Designing a minibinder against secretion system protein E

A phenylalanine stands out from one helix of secretion system protein E, from a Myxococcaceae bacterium, with nonpolar neighbours close by and charged residues along the rim. A 93-residue minibinder is modelled lying across this site. All the structures and binding outcomes here come from computation, and none has been measured.

The target sequence is MGLFSNVFGGGEEYAPLDPSDAAAARIAAQRAALQEMAGRVRDRLELVPAEEMVLLFVGQPPDRFRVAWLTDGDEHNFKGLLCEKGITERDLQRISEFLRVAYERHQREPRFTTMLAGRKLTVSPGPLMISIARS

The starting binder is DVEIDIKELVKSRSGYNVLIRFALELLEAIASTDDEELREIADRFLDLMERFFEAVREEEKNGGESGEEELIEIFRELLELYREMEEEKKKEQ

Backbone model:
Amino acid sequence: MGLFSNVFGGGEEYAPLDPSDAAAARIAAQRAALQEMAGRVRDRLELVPAEEMVLLFVGQPPDRFRVAWLTDGDEHNFKGLLCEKGITERDLQRISEFLRVAYERHQREPRFTTMLAGRKLTVSPGPLMISIARS
Amino acid sequence: DVEIDIKELVKSRSGYNVLIRFALELLEAIASTDDEELREIADRFLDLMERFFEAVREEEKNGGESGEEELIEIFRELLELYREMEEEKKKEQ
């Protein structure tokens, strides 16, 4: 009966992302940048939508992948950061390891599919809203 | 006045994504300035994140329950360091 779980959504292996989910709104906020990236990058893309950022795993995490993140309609990546002063290769290696461990710990949690730029993309949603307020 | 359910966050993908987002924000901040205080905060944050993920791995080996308090404590410290970063960024701006 292990095959029963593979019929949801019709896309690759995951159900469609509920359009009312906060993750859908977060993806929509970066739509233009995502469309440009998805049209240019052939590798598998897995989206981790956050409040003001969409993190992307590009490739085959946790084994072989690279990372991008989209903020304010722009694409950022480690190659760009490495060109900035004050950022070391060790800094980026540490972040990469954090991402790998986080991915491995939660790789069996639910994922969903969304359509963008004619492609079915994987979404690893989660509420990233931390309400930090003083009253 | 601020209520955060850290127990829920340390068990969730959302909590890990928050820490990663904070780390990326921190790296972008130090890339845009020569502020030594921000660099020190960044170094402490990255060191604590290493401790956090080491504790995550140890908690997984031990079946989960005994390590949760350590995860919560480190996560709370990470949130305090993030607040220190935000305050320092305001001084630079």
């Amino acid at each position: 009966m292990g095959l029963f779980s593979n019929v949801f959504g019709g896309g690759e292996e995951y159900a469609p992302l509920d359009p009312s989910d906060a993750a859908a709104a977060r993806i929509a906020a970066q739509r233009a940048a995502l469309q440009e990236m998805a049209g240019r990058v052939r590798d598998r893309l897995e989206l981790v939508p956050a409040e003001e950022m969409v993190l992307l795993f590009v490739g085959q995490p946790p084994d072989r992948f690279r990372v991008a993140w989209l903020t304010d309609g722009d694409e950022h990546n480690f190659k760009g950061l490495l060109c900035e002063k004050g950022i070391t290769e060790r800094d980026l290696q540490r972040i990469s390891e954090f991402l790998r461990v986080a991915y491995e710990r939660h790789q069996r949690e639910p994922r969903f599919t969304t359509m963008l730029a004619g492609r079915k993309l994987t979404v690893s949603p989660g509420p990233l809203m931390i309400s930090i307020a003083r009253s | 006045d601020v209520e955060i359910d850290i127990k829920e966050l340390v068990k969730s993908r959302s909590g890990y994504n928050v820490l990663i987002r904070f780390a990326l924000e921190l790296l972008e901040a130090i890339a845009s300035t020569d502020d030594e205080e921000l660099r020190e905060i960044a170094d402490r944050f990255l060191d604590l994140m290493e401790r956090f993920f080491e504790a995550v791995r140890e908690e997984e080996k031990n079946g989960g329950e005994s390590g949760e308090e350590e995860l919560i404590e480190i996560f709370r410290e990470l949130l305090e360091l993030y607040r220190e970063m935000e305050e320092e960024k305001k001084k630079e701006q």

That phenylalanine is target F98, and the binder meets the site mainly with its second and third helices. Every substitution below is in the binder. Each variant is built on the baseline, the best design so far, and compared with it.

Is I30Y/D34R/L46A predicted to bind better than the starting design? I30 rests on target I87, L46 meets target D91 and R94, and loop residue D34 has no steady partner. No, it is a large step backward, and no reliable complex emerges. Alanine may leave a gap at the third helix, though the other substitutions could share the blame.

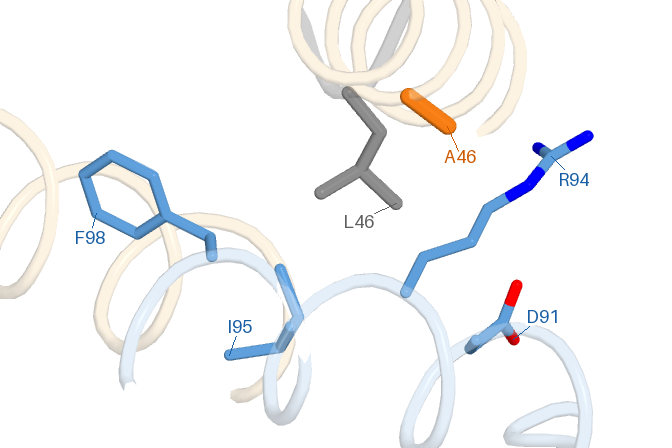
L46A is shown near target D91, R94, I95 and F98, with the old side chain gray, the new one orange and target residues blue. Each close-up shows one of several predicted models, with close polar atoms joined by dashes; the text follows the consensus of the predictions, so the two can differ.

Is predicted binding preserved in N17Y/L24V/R39V? N17 grazes target V48, L24 lies against target M53, W69 and I95, and R39 pairs with target D91 while hydrogen bonding to the G86 backbone. No, it is greatly reduced, and the binder's placement becomes uncertain. Valine has neither leucine's reach nor arginine's charge, so either loss could matter.

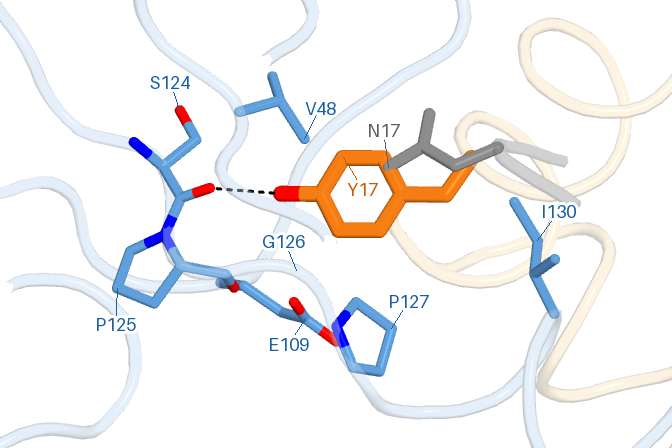
N17Y is shown near target V48, E109, P127 and I130.

Does D1N/I4V/V18I/R39A affect binding? D1, I4 and V18 touch target S135, I132 and I130 respectively, and R39 holds the salt bridge to target D91. It seems to: predicted binding weakens sharply, with no dependable pose. Three substitutions are conservative, which casts suspicion on the lost arginine without isolating it.

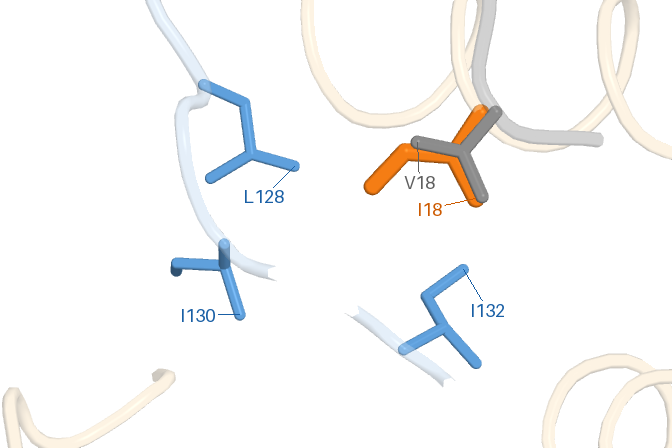
V18I is shown near target L128, I130 and I132.

What does D1N/R13G/A31E/V56S do to complex formation? D1 touches target S135, A31 target E84 and I87, and V56 target R105. R13 forms a salt bridge with target E109 and hydrogen bonds to the P110 and P125 backbone. Complex formation is predicted to be strongly disfavoured, and no clear arrangement is found. Glycine gives up those side-chain bonds, and E31 may be repelled by target E84.

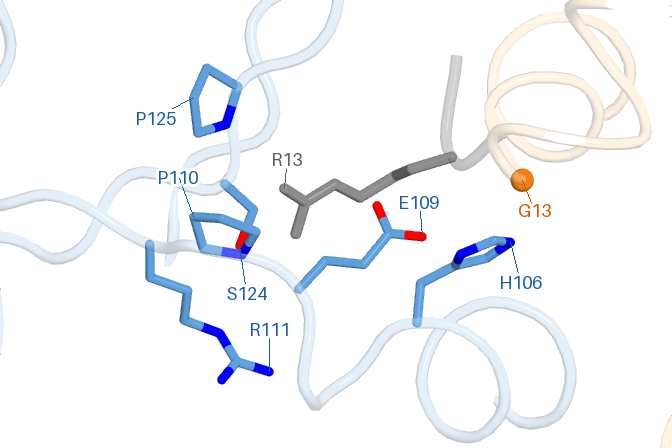
R13G, laid onto the baseline's pose, is shown near target H106, E109, P110 and P125.

Is I6F/Y16F/R21F an improvement? I6 has no steady target contact, Y16 lies against target A102, R105 and H106 and hydrogen bonds to R105, and R21 touches target M53. Yes, predicted binding improves, and this becomes the baseline. F16 keeps the packing without the hydrogen bond, and F6 stays clear of the target. F21 spreads over target V48, A50, M53, L55 and I130. That nonpolar patch plausibly suits an aromatic ring better than a charge, although the substitutions are not tested separately.

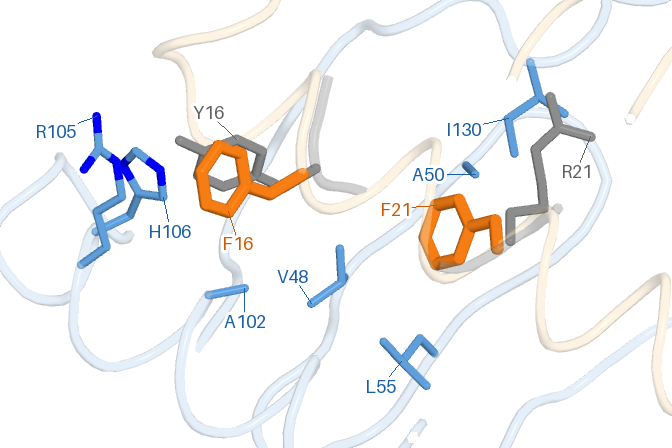
R21F and Y16F are shown near target V48, A50, L55, A102, R105 and H106.

Is predicted binding preserved in R13G/R39N/F53Y? R13 bonds to the target loop at E109 and P110, R39 pairs with target D91, and F53 sits on target F98 and V101. No, it falls steeply, and the model cannot place the binder with confidence. Both salt bridges are forfeited, and tyrosine may bring a hydroxyl into nonpolar surroundings.

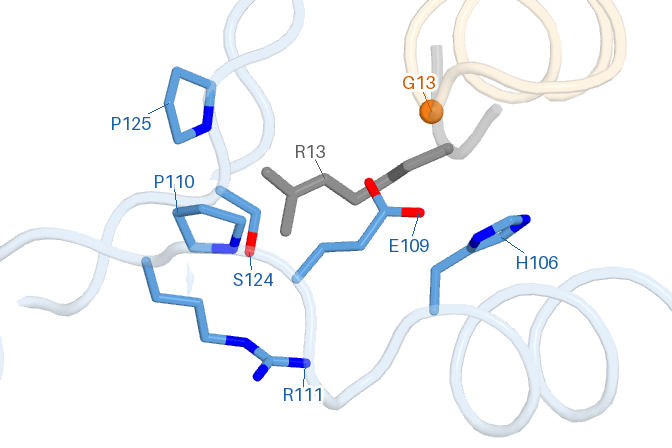
R13G, laid onto the baseline's pose, is shown near target H106, E109, R111 and S124.

Does R13G/F16W/R39V change binding? The two arginines pair with target E109 and D91, while F16 fits against target A102, R105 and H106. It seems to: predicted binding is much weaker, with no trustworthy complex. Losing both arginines may be enough, so this says little about tryptophan itself.

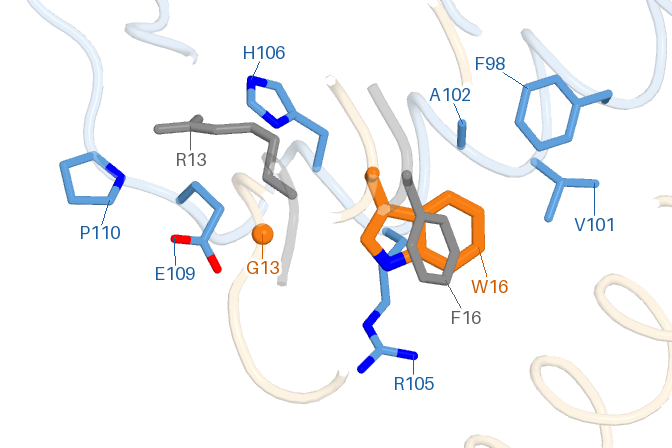
R13G and F16W are shown near target A102, R105, H106 and E109.

What is the outcome of F21I/L46Q/E50Y? F21 covers the target patch around M53 and L55, L46 meets target R94 and I95, and E50 pairs with target R94 beside F98. Complex formation is predicted to be heavily disfavoured, and the pose is unresolved. Likely costs include less coverage of the patch, a polar group near target I95 and a missing salt bridge.

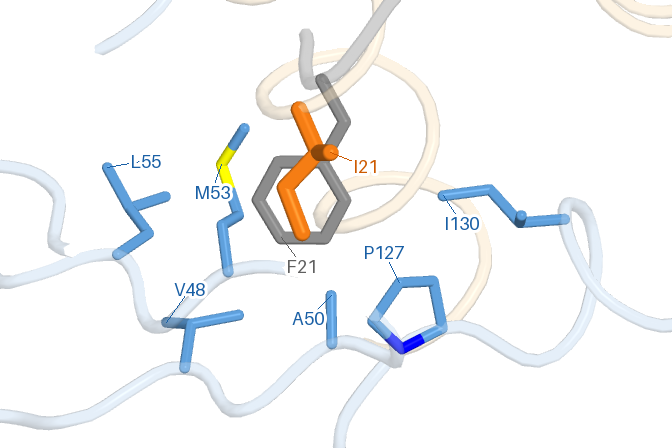
F21I is shown near target V48, A50, M53, L55 and I130.

Is K11T/L46Q/E60A better than the baseline? K11 brushes target R105 and H106, L46 rests on target I95, and E60 forms a salt bridge with target R105. No, the prediction is far worse, and no convincing complex forms. L46Q recurs, suggesting that this position needs a nonpolar side chain, but the lost acid could also contribute.

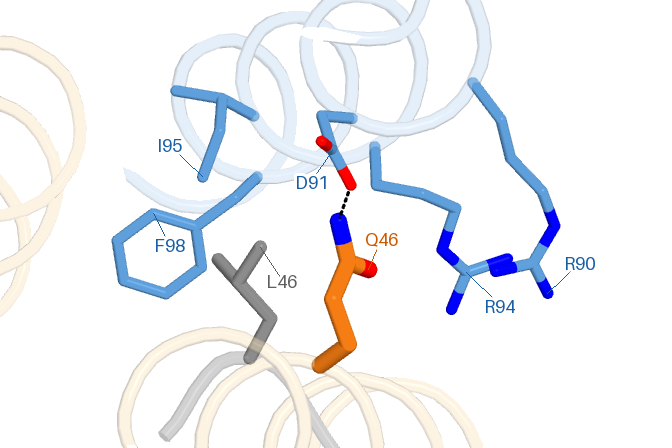
L46Q is shown near target D91, R94, I95 and F98.

Does predicted binding hold up in I20L/F21L/V56L/Y82L? I20 touches target F98 and L99, F21 covers the M53 patch, V56 touches target R105, and Y82 hydrogen bonds to target R134. No, it is much reduced. L20 and L56 keep the same partners, but L21 reaches only target M53 and L55, and L82 loses contact. The thinner interface may explain the drop, though no single substitution can be blamed.

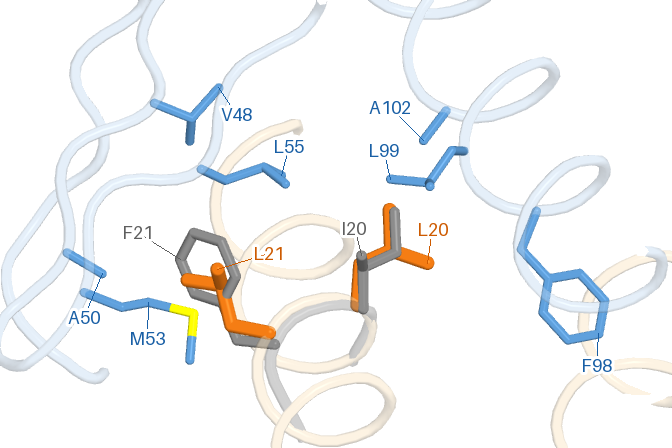
F21L and I20L are shown near target M53, L55, F98 and L99.

Does I20Q/I30K/L46I/F53I affect binding? I20 sits on target F98 and L99, I30 on target I87, L46 by target R94 and I95, and F53 on target F98 and V101. It seems to: predicted binding improves, and all four substitutions enter the baseline. Q20 extends its contacts to target L55 and A102. K30 keeps target I87 and adds a salt bridge to D91. I46 fits against target D91, R94 and I95, and I53 against target E97 and F98. Binder F16 and L19 now also touch target F98. The new charge pair and fuller cover of that ring are plausible reasons, but the credit belongs to the set.

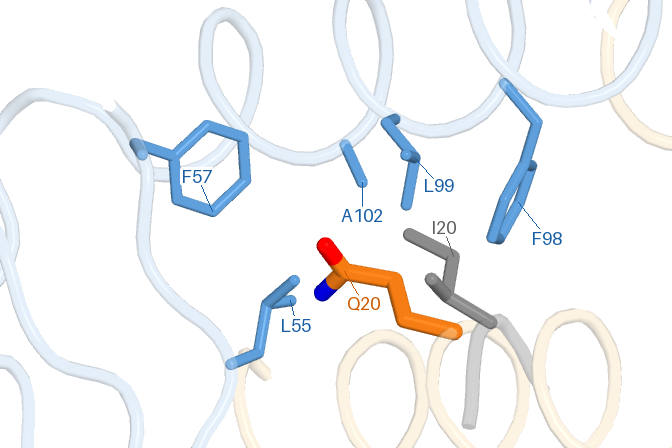
I20Q is shown near target L55, F57, F98, L99 and A102.

How does S12N/A31H/E59S/R83Y bear on complex formation? S12 skims target H106, A31 sits against target E84 and I87, E59 pairs with target R105, and R83 lightly touches the target around A133. Complex formation is predicted to be strongly disfavoured. N12 and Y83 remain marginal, H31 adds target L81, and S59 loses contact. The missing salt bridge, or bulk where alanine fitted, may outweigh the added contact.

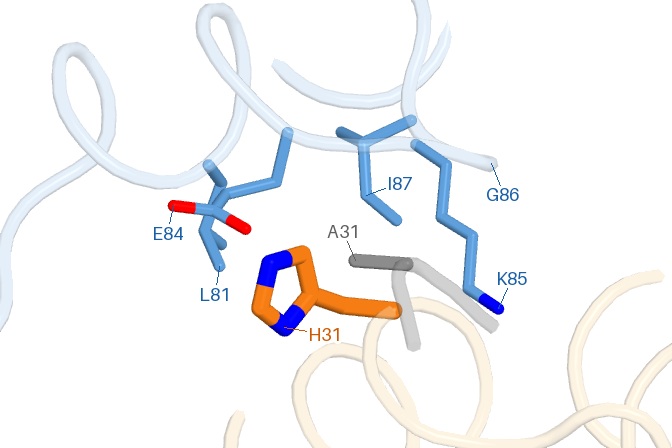
A31H is shown near target L81, E84, K85 and I87.

Is K11N/S14I/E25L/R83N an improvement? K11 hydrogen bonds through its backbone to target H106, S14 rests on target P127, and E25 and R83 graze target M53 and A133 respectively. No, it is predicted to be a large step backward. L25 settles on target M53, but N11 and I14 make only glancing contact and N83 makes none that lasts. Binder R13 stops packing against target H106 and F16 leaves target F98, so a shift at the start of the second helix may be responsible.

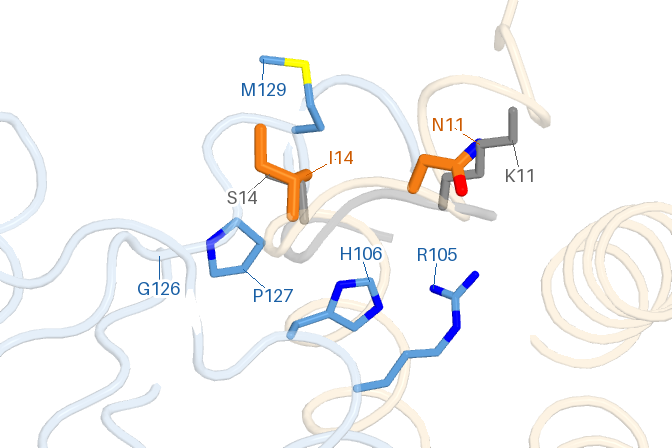
S14I and K11N are shown near target R105, H106, P127 and M129.

Is predicted binding preserved in R13D/F16A/F21Y/A31R? R13 engages target H106, E109 and nearby backbone, F16 spans target F98 to H106, F21 covers the M53 patch, and A31 meets target E84 and I87. No, it drops sharply. D13 touches only target E109, a like charge, and A16 only target H106. Y21 moves off target M53 and L55 toward P127 and I130, and R31 touches target L81 instead of its old partners. Several anchors appear to loosen together.

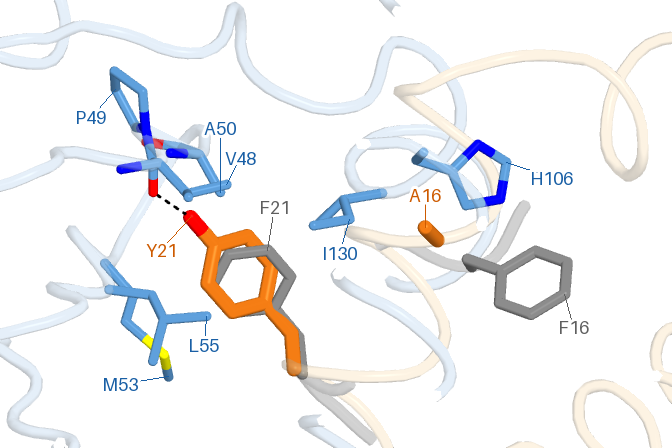
F21Y and F16A are shown near target A50, M53, L55, H106 and I130.

Does L19D/I46H/Y82V alter binding? L19 leans on target F98, I46 on target D91, R94 and I95, and Y82 just reaches target A133. It seems to: predicted binding is far weaker, and the pose is uncertain. Burying an acid beside a phenylalanine is probably costly, and histidine may suit target I95 poorly.

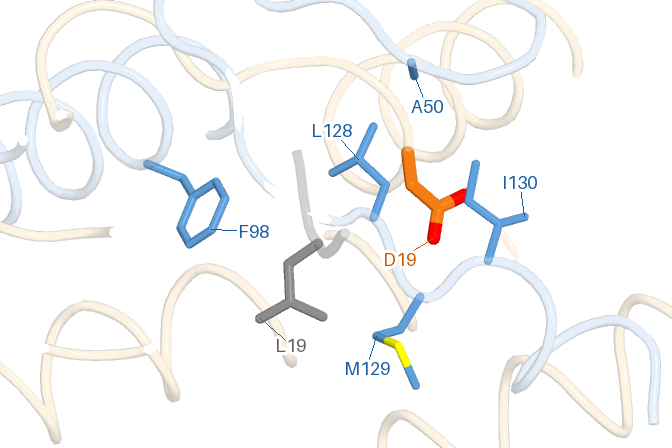
L19D, laid onto the baseline's pose, is shown near target F98, L128, M129 and I130.

What follows from A23L/L27N/F52Q/E59M? A23 faces target I95, L27 nestles among target L81, L92 and I95, F52 touches target F98, and E59 pairs with target R105. Complex formation is predicted to be strongly disfavoured, with no credible placement. Amides replace two nonpolar side chains and a salt bridge is removed, any of which could hurt, as could crowding by L23.

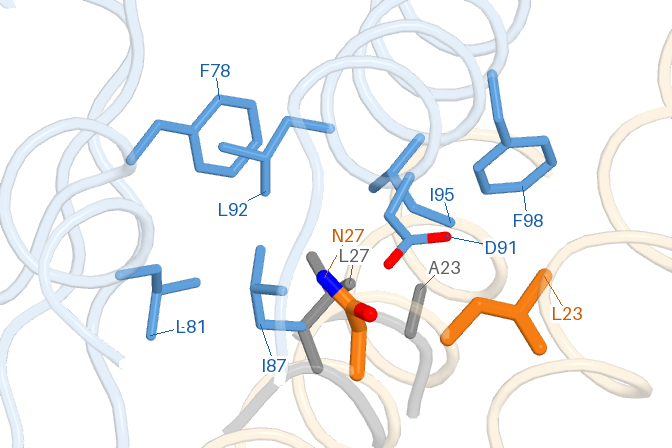
L27N and A23L, laid onto the baseline's pose, are shown near target L81, L92, I95 and F98.

Is R13G/S14G/F16W/E28N better than the baseline? R13 bonds to the target backbone at P110 and P125, S14 touches target P127, F16 spans target F98 to H106, and E28 hydrogen bonds to target W69. No, it is predicted to be far worse. G13 makes only a backbone hydrogen bond to target E109, which G14 grazes. W16 retains target A102 and R105 but loses F98 and H106, and N28 touches target W69 without the hydrogen bond. Adjacent glycines may also destabilize the helix.

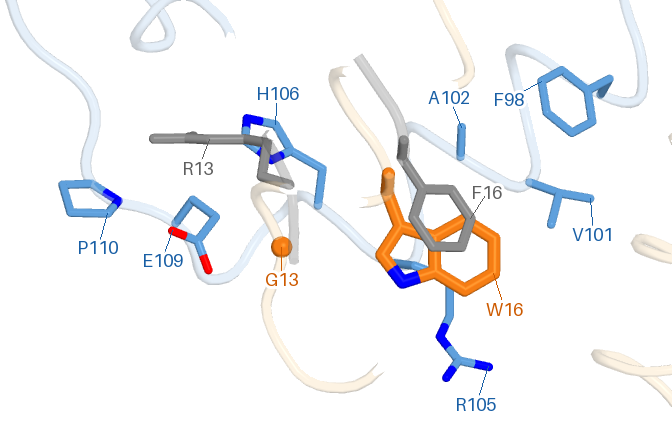
R13G and F16W are shown near target F98, A102, R105, H106 and E109.

Is predicted binding preserved in I4Y/R13H/F16L/F21L? I4 touches target I132, R13 the target loop beyond H106, F16 the target helix from F98 to H106, and F21 the M53 patch. Yes, it is essentially preserved, and the baseline stays. Y4 moves to target I130. H13 lies against target H106, E109, R111 and P125 and hydrogen bonds to R111, a like charge for the old arginine. L16 keeps target A102, R105 and H106, and L21 covers target A50, M53, L55 and P127. Leucine can apparently stand in for either ring here, so F21L need not have caused the earlier drop.

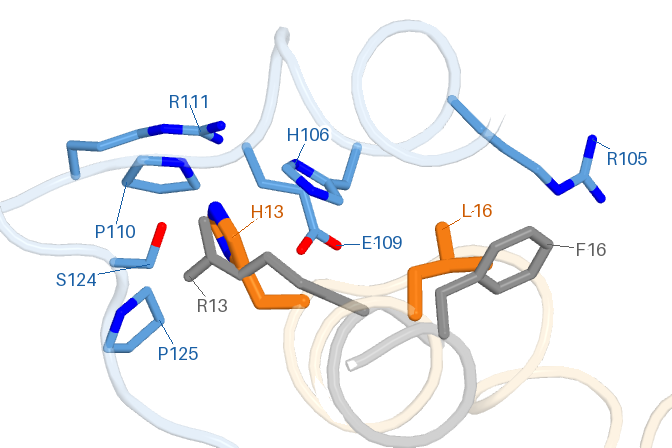
R13H and F16L are shown near target R105, H106, E109, R111 and P125.

Does I4N/F16Q/F21W/A23L affect binding? I4 rests on target I132, F16 spans target F98 to H106, F21 covers the M53 patch, and A23 faces target I95. It seems to: predicted binding weakens greatly. N4 loses contact, Q16 keeps only target A102 and H106, and W21 gains target I130 but gives up V48 and L55. L23 adds target F98, yet binder L27 leaves target L92 and E60 loses its salt bridge to target R105. The larger side chains may be shifting the helices out of place.

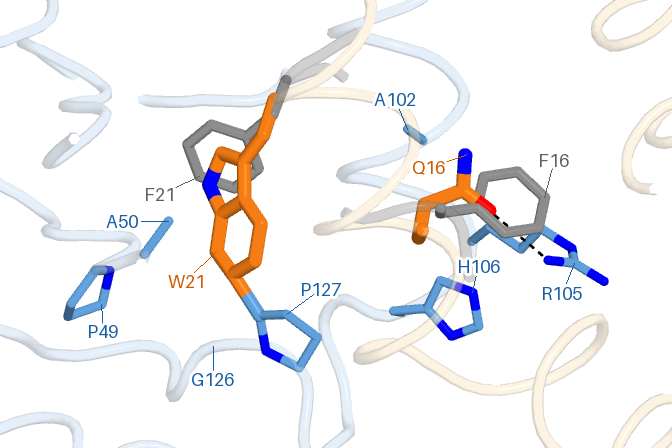
F21W and F16Q are shown near target A50, A102, R105, H106 and P127.

The best design overall combines I6F/Y16F/R21F with I20Q/I30K/L46I/F53I. It is predicted to bind far better than the start, with a confidently modelled interface.

Its sequence is DVEIDFKELVKSRSGFNVLQFFALELLEAKASTDDEELREIADRFIDLMERFIEAVREEEKNGGESGEEELIEIFRELLELYREMEEEKKKEQ

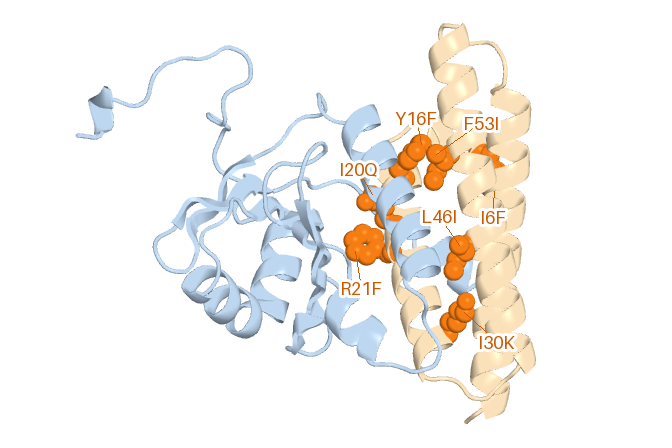
The final complex is shown with the target pale blue, the binder pale orange and the side chains that differ from the start as orange spheres.

Since substitutions always come in groups, the preferences at single positions are inferences. The predictions favour a largely nonpolar cover over target F98 and I95, supplied by binder F16, L19, L27, I46, M49, F52 and I53, with Q20 a polar exception that reaches toward target L55. Position 46 does best with leucine or isoleucine. Positions 16 and 21 suit phenylalanine and can tolerate leucine, the first lying against target A102, R105 and H106 and the second on the patch around target M53 and L55. Alanine is favoured at 23 and 31.

Around the rim, the predictions favour matched polar partners: K30 for target D91, D47 and E50 for target R94, R57 for target E97, E59 and E60 for target R105, and E28 for target W69. Position 13 suits arginine or histidine, which can hydrogen bond to the target loop around P110. R39 is worth keeping, as every variant replacing it fares badly, although it has no steady target contact in the final design.

The predictions disfavour variants with glycine or aspartate at 13, polar side chains at 19, 27 or 46, tryptophan at 16 or 21, added bulk at 23 or 31, or the loss of an acid facing target R105.